Q: What surface does the binder cover, and what are the starting sequences? I have these:

Target, a maleate cis-trans isomerase family protein from Hyphomicrobiales: MKYTSPAHASIVALRQLNAKRIALLSPYELALHRLLPPFLRENGFEISADGTFATSSGTENNKLHRDSIFTAAKELVRHNSPDALFMSCTAMPIVPHIETLEREIGIPVISSTQAMAWDALRLIGYTRPINGFGRLLASPRL

Starting minibinder, 64 residues: MKSEEEIIEEVKNGKPPDLEEKVEIDGKEVDRAFFIRNKDGEEFYYFLDKKGKIVKTFKIKKKQ

Predicted structure:
Amino acid sequence: MKYTSPAHASIVALRQLNAKRIALLSPYELALHRLLPPFLRENGFEISADGTFATSSGTENNKLHRDSIFTAAKELVRHNSPDALFMSCTAMPIVPHIETLEREIGIPVISSTQAMAWDALRLIGYTRPINGFGRLLASPRL
Amino acid sequence: MKSEEEIIEEVKNGKPPDLEEKVEIDGKEVDRAFFIRNKDGEEFYYFLDKKGKIVKTFKIKKKQ
């Protein structure tokens, strides 16, 4: 039986892209967000910078605007020269915009949702590149 | 009813901003904030409007 999880898929995806120094972005409140840098370091990555929207409860904070995510990503990648950006949350609606963001920041972008889709396709043997959704999905799955 | 100064002071003391109420900074409505901590231990807060434009940036402290 084969399966994937957001954390596992994200690690495999980052390794596929030979990422070493990661910029990390999340929407989580600070206490939860602070669990992510140690997790990535334990899996062999350096963290150039980590950032969060630190959203609290409330209906007005449930969805992040695309342009807010882009602004945060651009500011985050200015720190310590990351070679990839990791966006850790399946609830951030960014997958349709990953290709555009990669062009604007000049490094690969991995979202948790994108990585889960990529890993699931890989595990079922679908090897064709998928264009339009960022470098990860456009790469061959072997 | 928090003022801009109260929100900035909370951020300076490491408390995440609470923007459930409407807040204005420099006459602009703030929609949300985001926080950055870099590898050198520097910490930054950014206040954004509804269009994702930065209306204020605040550096908190150096980490050793």
């Amino acid at each position: 039986m084969k399966y994937t999880s957001p954390a596992h898929a994200s690690i495999v995806a980052l390794r596929q892209l030979n990422a070493k120094r990661i910029a990390l972005l999340s929407p989580y409140e600070l206490a939860l967000h602070r669990l992510l840098p140690p997790f990535l370091r334990e899996n062999g990555f350096e963290i150039s910078a980590d950032g969060t929207f630190a959203t609290s409860s409330g209906t007005e904070n449930n969805k992040l605007h695309r342009d807010s995510i882009f602004t945060a990503a651009k500011e985050l990648v200015r720190h310590n020269s990351p070679d990839a950006l990791f966006m850790s949350c399946t609830a951030m609606p960014i997958v349709p915009h990953i290709e555009t963001l990669e062009r604007e920041i000049g490094i690969p972008v991995i979202s948790s949702t994108q990585a889960m889709a990529w890993d699931a396709l890989r595990l079922i043997g679908y090897t064709r590149p998928i264009n339009g959704f960022g470098r990860l999905l456009a790469s061959p799955r072997l | 009813m928090k003022s801009e100064e109260e929100i900035i002071e909370e951020v300076k003391n490491g408390k995440p901003p609470d923007l459930e109420e409407k807040v204005e900074i420099d006459g602009k409505e703030v929609d949300r904030a985001f926080f950055i901590r870099n590898k050198d231990g520097e910490e930054f807060y950014y206040f954004l409007d509804k269009k994702g434009k930065i209306v204020k940036t605040f550096k908190i402290k150096k980490k050793q």

A: It covers an exposed strand edge and the neighbouring helices and loops. The binder's first strand pairs with target Asp50 and Thr52, while its side chains reach target Phe53, Ala72, Glu75 and Leu76. All structures and outcomes here are computed, and none is an experimental finding. Mutations are always in the binder, and each mutant is compared with the parent, the best design so far.

Q: Do Phe34Glu and Asn38Asp impair binding?

A: Yes, predicted binding is severely impaired. In the parent, Phe34 lies against target Phe53, Ala72 and Glu75, and Asn38 hydrogen-bonds to target His79. The mutant has no reliable placement. Putting a carboxylate on a largely nonpolar patch is a plausible cause, though the two mutations cannot be separated.

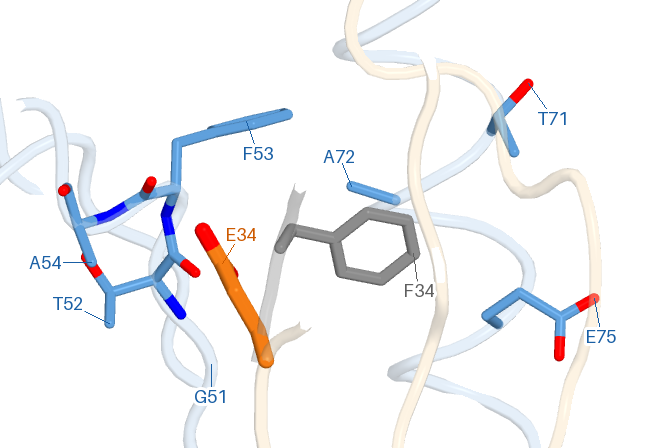
Phe34Glu laid onto the parent's pose near target Phe53, Ala72 and Glu75, with the old side chain gray, the new one orange and target residues blue. Here and below, any dashes link polar atoms that lie close in one sampled model; the text goes by what most predictions agree on, which may be fewer bonds.

Q: How do Arg32Lys and Asn38Thr change affinity?

A: They probably leave it unchanged. Lys32 keeps arginine's contact with target Leu64 but loses Phe53 and the hydrogen bond to the Lys63 backbone. Thr38 touches target His79 without bonding to it. Both hydrogen bonds seem dispensable here.

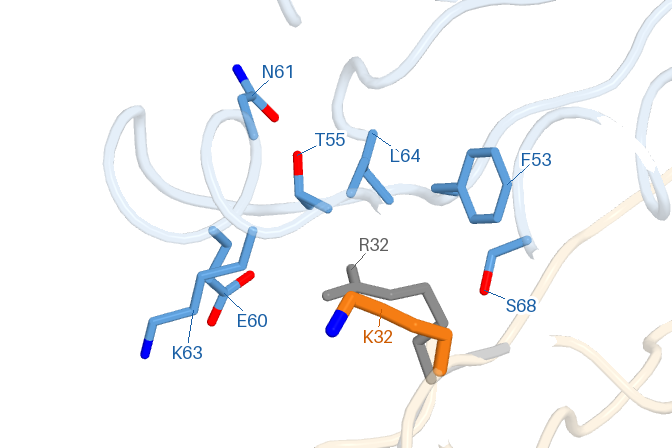
Arg32Lys near target Phe53, Lys63 and Leu64.

Q: After Arg32Met and Phe35Met, does binding go down?

A: No, it is predicted to stay level. Met32 rests on target Phe53, Lys63 and Leu64. Met35 loses the ring's packing against target Leu30 and Thr52 but keeps the backbone pairing. A new salt bridge between binder Glu43 and target Arg34 may compensate.

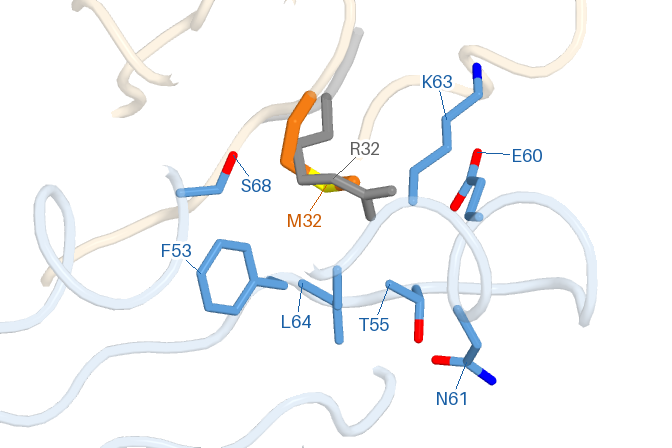
Arg32Met near target Phe53, Lys63 and Leu64.

Q: What do Phe35Tyr and Asn38Asp do to complex formation?

A: It is predicted to be unaffected. Tyr35 keeps phenylalanine's contacts and adds a hydrogen bond to target Arg34, while Asp38 loses the one to target His79. That Asp38 is tolerated here casts more suspicion on Glu34 in the first mutant.

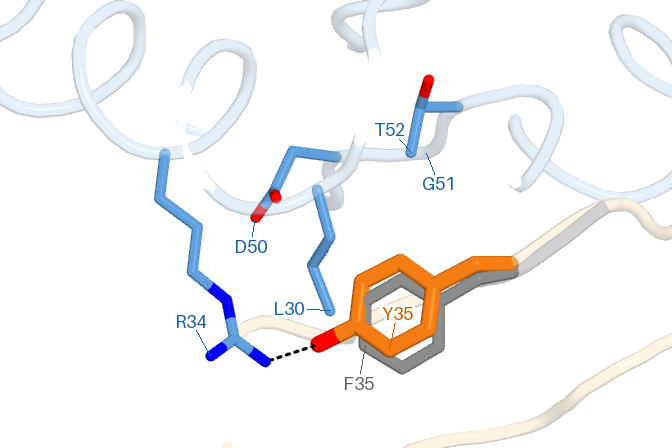
Phe35Tyr near target Leu30, Arg34 and Thr52.

Q: How do Phe35Tyr and Ile36Leu alter the interaction?

A: The modelled interaction is enhanced, and this mutant becomes the parent. Tyr35 again bonds to target Arg34. Leu36 keeps target Glu75 and Leu76 but leaves His79. Nearby, binder Phe34 reaches target Leu76, and binder Tyr46 hydrogen-bonds to target Glu75. Leucine's different branching may let these neighbours settle, but neither mutation is tested alone.

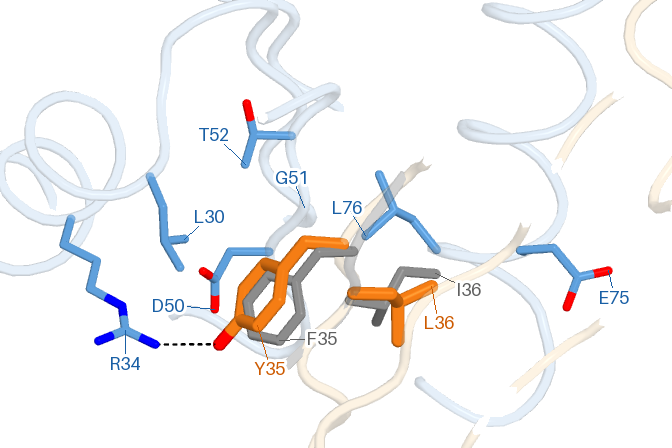
Phe35Tyr and Ile36Leu near target Leu30, Arg34, Glu75 and Leu76.

Q: Do Asn38Leu and Glu43Asp impair binding?

A: Yes, the predictions say so. Leu38 packs against target His79, where asparagine only grazed nearby residues. Asp43, a carbon shorter than glutamate, loses the salt bridge to target Arg34, which may outweigh that gain.

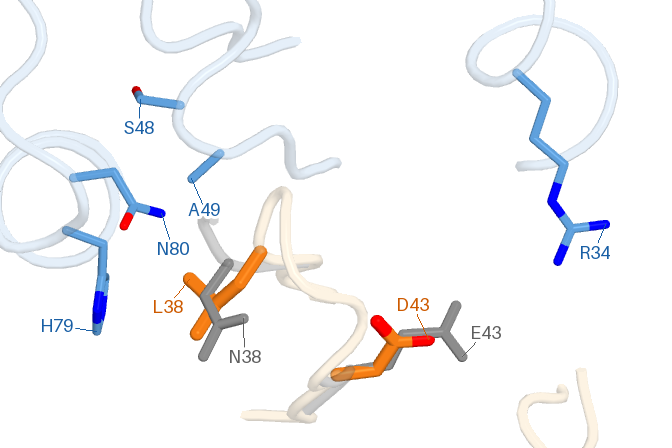
Asn38Leu and Glu43Asp near target Arg34 and His79.

Q: How do Glu20Ser and Arg32His change affinity?

A: It probably stays the same. Ser20 gives up glutamate's contact with target Ser57, and His32 keeps target Leu64 but loses Phe53. This parent seems to depend little on either lost contact.

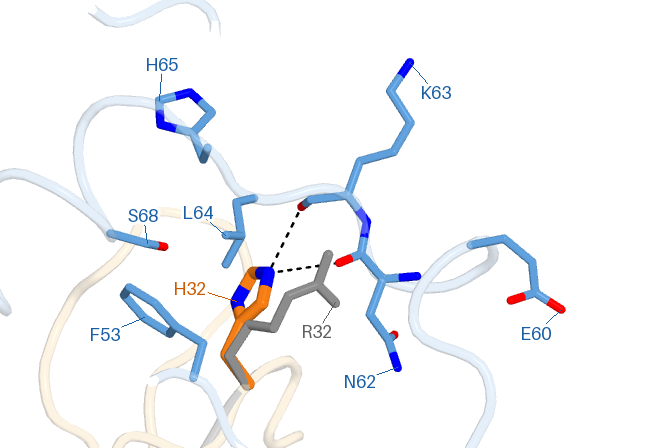
Arg32His near target Phe53 and Leu64.

Q: Does binding drop with Arg32Ala and Leu48Phe?

A: No, computed binding holds steady. Ala32 retains target Phe53 but loses Leu64. The larger Phe48 adds target Thr71 and Ala72 to leucine's contacts with Phe53 and Ser68, so loss and gain may cancel.

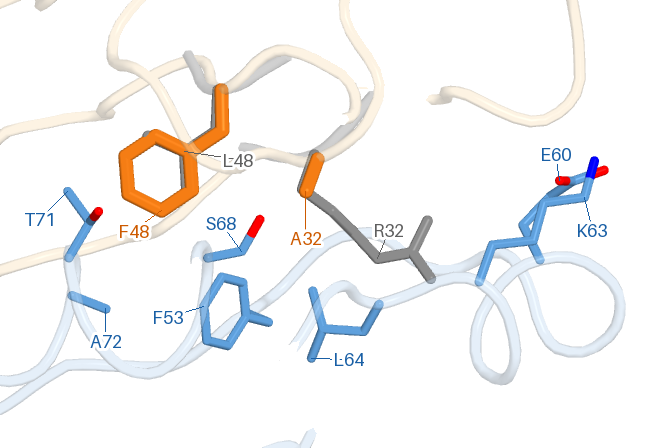
Leu48Phe and Arg32Ala near target Phe53, Leu64, Thr71 and Ala72.

Q: What is the outlook for the complex with Pro16Leu and Pro17Leu?

A: Its formation is predicted to be disfavoured. Neither proline has a steady target contact, Leu16 merely brushes target Ala54, and binder Tyr35 loses its bond to target Arg34. Proline restricts the backbone, so the replacements may loosen this loop.

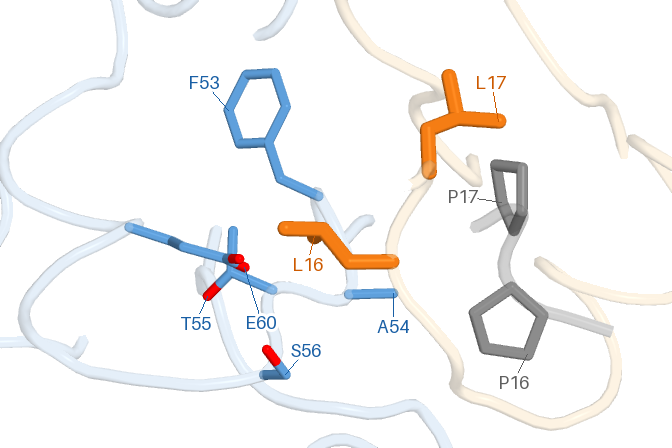
Pro16Leu and Pro17Leu near target Ala54, with the old binder laid onto the new pose.

Q: How do Phe34Tyr and Tyr35Trp affect the interaction?

A: They leave it unaltered in the predictions. Tyr34 keeps most of phenylalanine's contacts, losing target Leu76 but bonding to the Ala72 backbone. Trp35 trades the hydrogen bond to target Arg34 for broader packing that includes His33 and Asp50. Both sites appear to accept another aromatic ring.

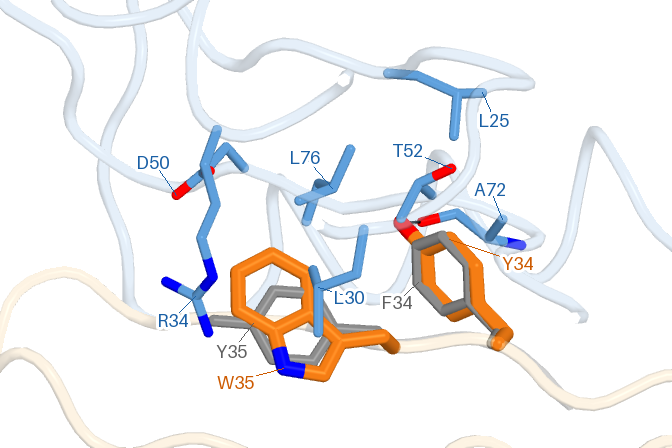
Phe34Tyr and Tyr35Trp near target Leu30, Arg34, Ala72 and Leu76.

Q: Do Pro16Leu and Lys50Leu impair binding?

A: Yes, modelled binding is impaired. Leu16 gains packing against target Ala54, and Leu50, like lysine, hardly reaches target His65. These contacts do not explain the decline, though Pro16 is again replaced.

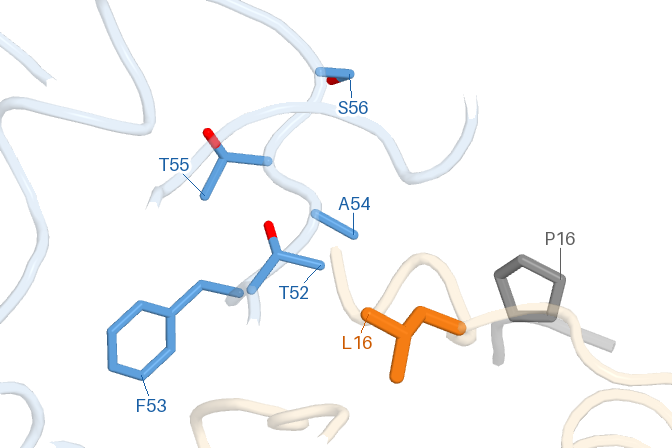
Pro16Leu near target Ala54 and Thr55.

Q: What happens to affinity with Arg32Gln and Ala33Val?

A: Probably little. Gln32 keeps target Phe53 and exchanges the Leu64 contact for a hydrogen bond to Ser68. Val33, like alanine, only skims the target around Phe53, and binder Tyr35 loses its bond to target Arg34.

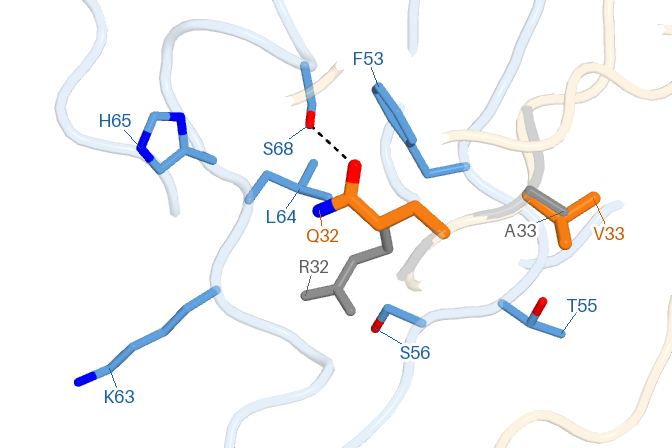
Arg32Gln and Ala33Val near target Phe53, Thr55 and Ser68.

Q: After Arg37Glu and Ile54Leu, does binding fall?

A: No, it is expected to stay level. Glu37 turns a salt bridge with target Asp50 into a meeting of like charges, though the backbone bond survives. Leu54 loses target Thr71 and Glu75. New links from binder Lys39 to target Glu46 and binder Asn38 to target His79 may offset this.

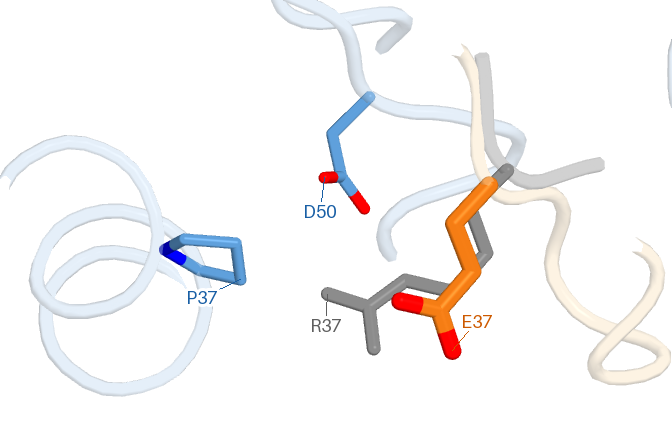
Arg37Glu near target Pro37 and Asp50.

Q: What do Pro17Asn and Leu48Met mean for complex formation?

A: It is predicted to be disfavoured. Asn17 gains a backbone hydrogen bond with target Ala54, and Met48 extends leucine's reach to target Thr71 and Ala72. Binder Lys39 pairs with target Glu46 but nears the like-charged Arg21. With mostly gains, the contacts offer no clear explanation.

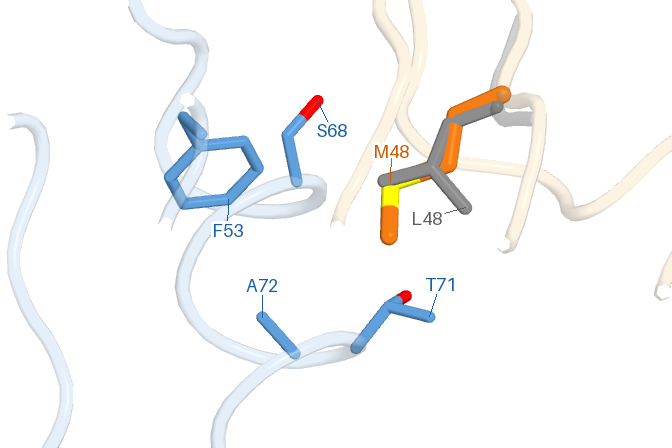
Leu48Met near target Phe53, Ser68, Thr71 and Ala72.

Q: How do Pro17Val and Ala33Val alter the interaction?

A: The computed interaction is about the same. Val17 gains a backbone bond with target Ala54, binder Asp18 bonds to target Ser56, and position 33 still makes only glancing contact. Proline is apparently not essential at 17.

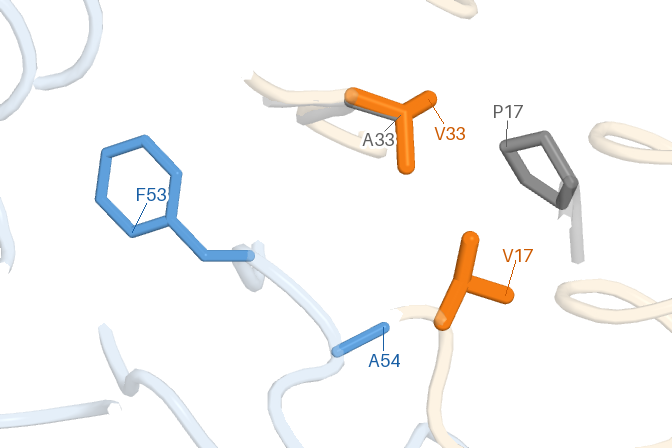
Ala33Val and Pro17Val near target Phe53 and Ala54.

Q: Do Arg32Tyr and Tyr46His impair binding?

A: No, predicted binding is left intact. Tyr32 adds target His65 and Ser68 to arginine's contacts. The shorter His46 loses the hydrogen bond to target Glu75, perhaps cancelling the extra packing.

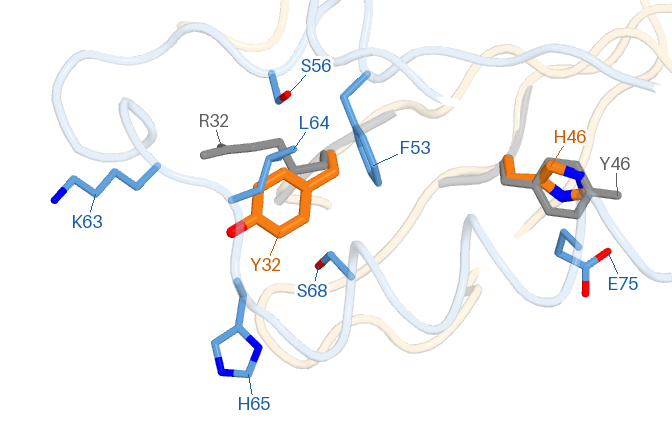
Arg32Tyr and Tyr46His near target Phe53, His65, Ser68 and Glu75.

Q: How do Glu20Ser and Ala33Val change affinity?

A: They probably raise it, and this mutant becomes the parent. Ser20 only brushes target Ser57, where glutamate packed, but binder Asp18 and Leu19 now hydrogen-bond to that serine. Val33 gains a backbone bond to target Thr55, while binder Tyr35 loses its bond to target Arg34. Each mutation appeared earlier in other pairings without benefit, so together they may let the two loops fit more closely.

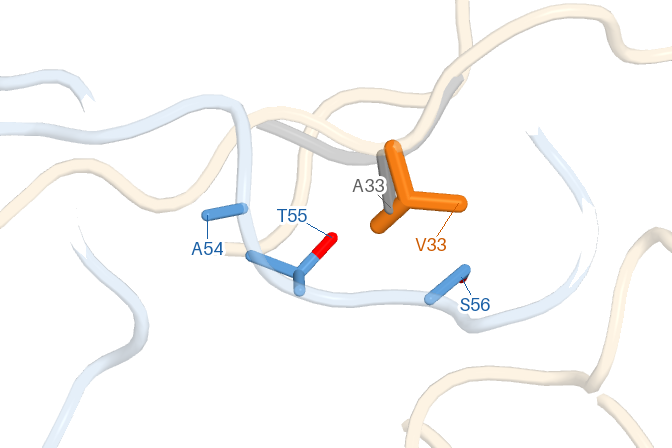
Ala33Val near target Ala54, Thr55 and Ser56.

Q: Does binding go down after Pro16Ala and Arg32His?

A: Yes, steeply in the predictions. Ala16 still touches target Thr55, but binder Pro17 and Leu19 lose their hold on target Ser56 and Ser57. His32 bonds to target Ser68, abandoning the Thr59 and Asn62 contacts that arginine makes in this parent. Histidine was tolerated earlier, so either the lost proline is responsible or arginine now matters more.

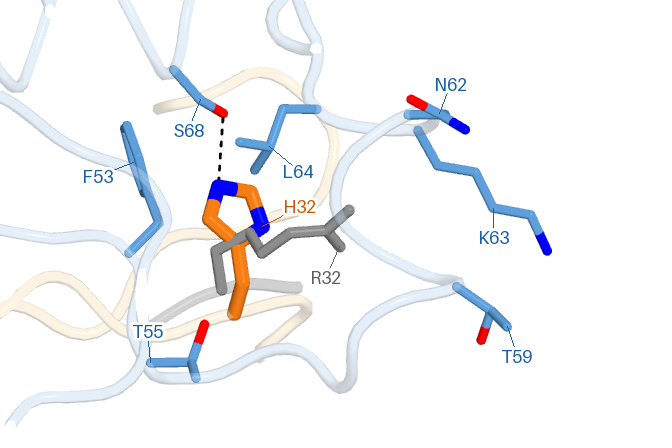
Arg32His near target Thr59, Asn62 and Ser68.

Q: How does complex formation fare with Arg37Met and Leu48Ile?

A: It is predicted to be disfavoured. Met37 keeps the backbone bond to target Asp50 but loses the salt bridge, and Ile48 pulls back from target Phe53 and Ser68. Losing that bridge was tolerated in an earlier parent, so poorer packing at 48 may contribute.

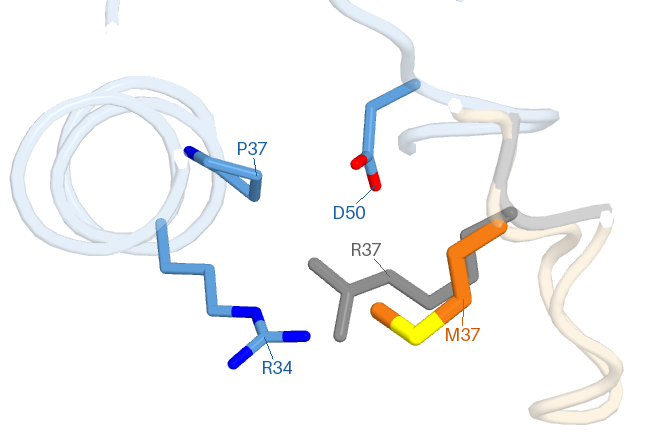
Arg37Met near target Arg34, Pro37 and Asp50.

Q: Which design comes out best?

A: The one carrying Glu20Ser, Ala33Val, Phe35Tyr and Ile36Leu. It is predicted to bind far better than the start, with a confidently modelled interface.

Its sequence: MKSEEEIIEEVKNGKPPDLSEKVEIDGKEVDRVFYLRNKDGEEFYYFLDKKGKIVKTFKIKKKQ

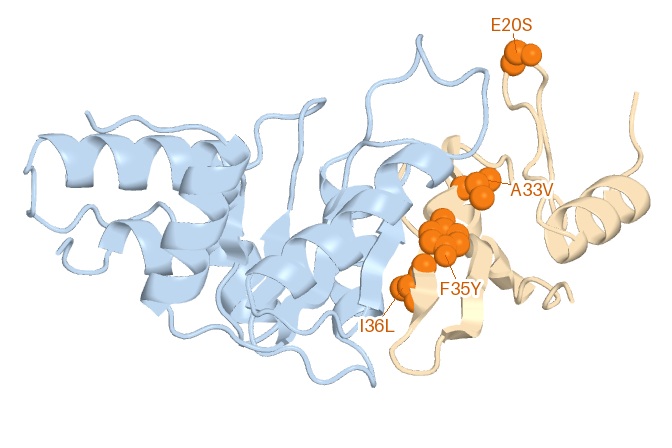
The final complex, with the target pale blue, the binder pale orange and side chains that differ from the start as orange spheres.

Q: What does this target want from a binder?

A: The predictions favour a strand whose backbone pairs with target Asp50 and Thr52, carrying an aromatic ring at binder position 34 for the patch around target Phe53 and Ala72. They favour Tyr35 over target Leu30 together with Leu36 against target Leu76, although position 35 accepts other large side chains.

Around that core, the best design places Glu43 by target Arg34, Tyr46 by target Glu75 and Leu48 against target Phe53. Ser20 with Val33 accompanies a close fit of binder residues 16 to 19 along target Thr55 to Ser57. Position 32 is permissive until that fit forms, after which arginine is the safer choice.

The changes to avoid, each seen only alongside another mutation, are a negative charge at 34, any of the tested replacements for Pro16, shortening Glu43, and combining the loss of Arg37 with isoleucine at 48. Extra contacts alone do not reliably improve predicted binding.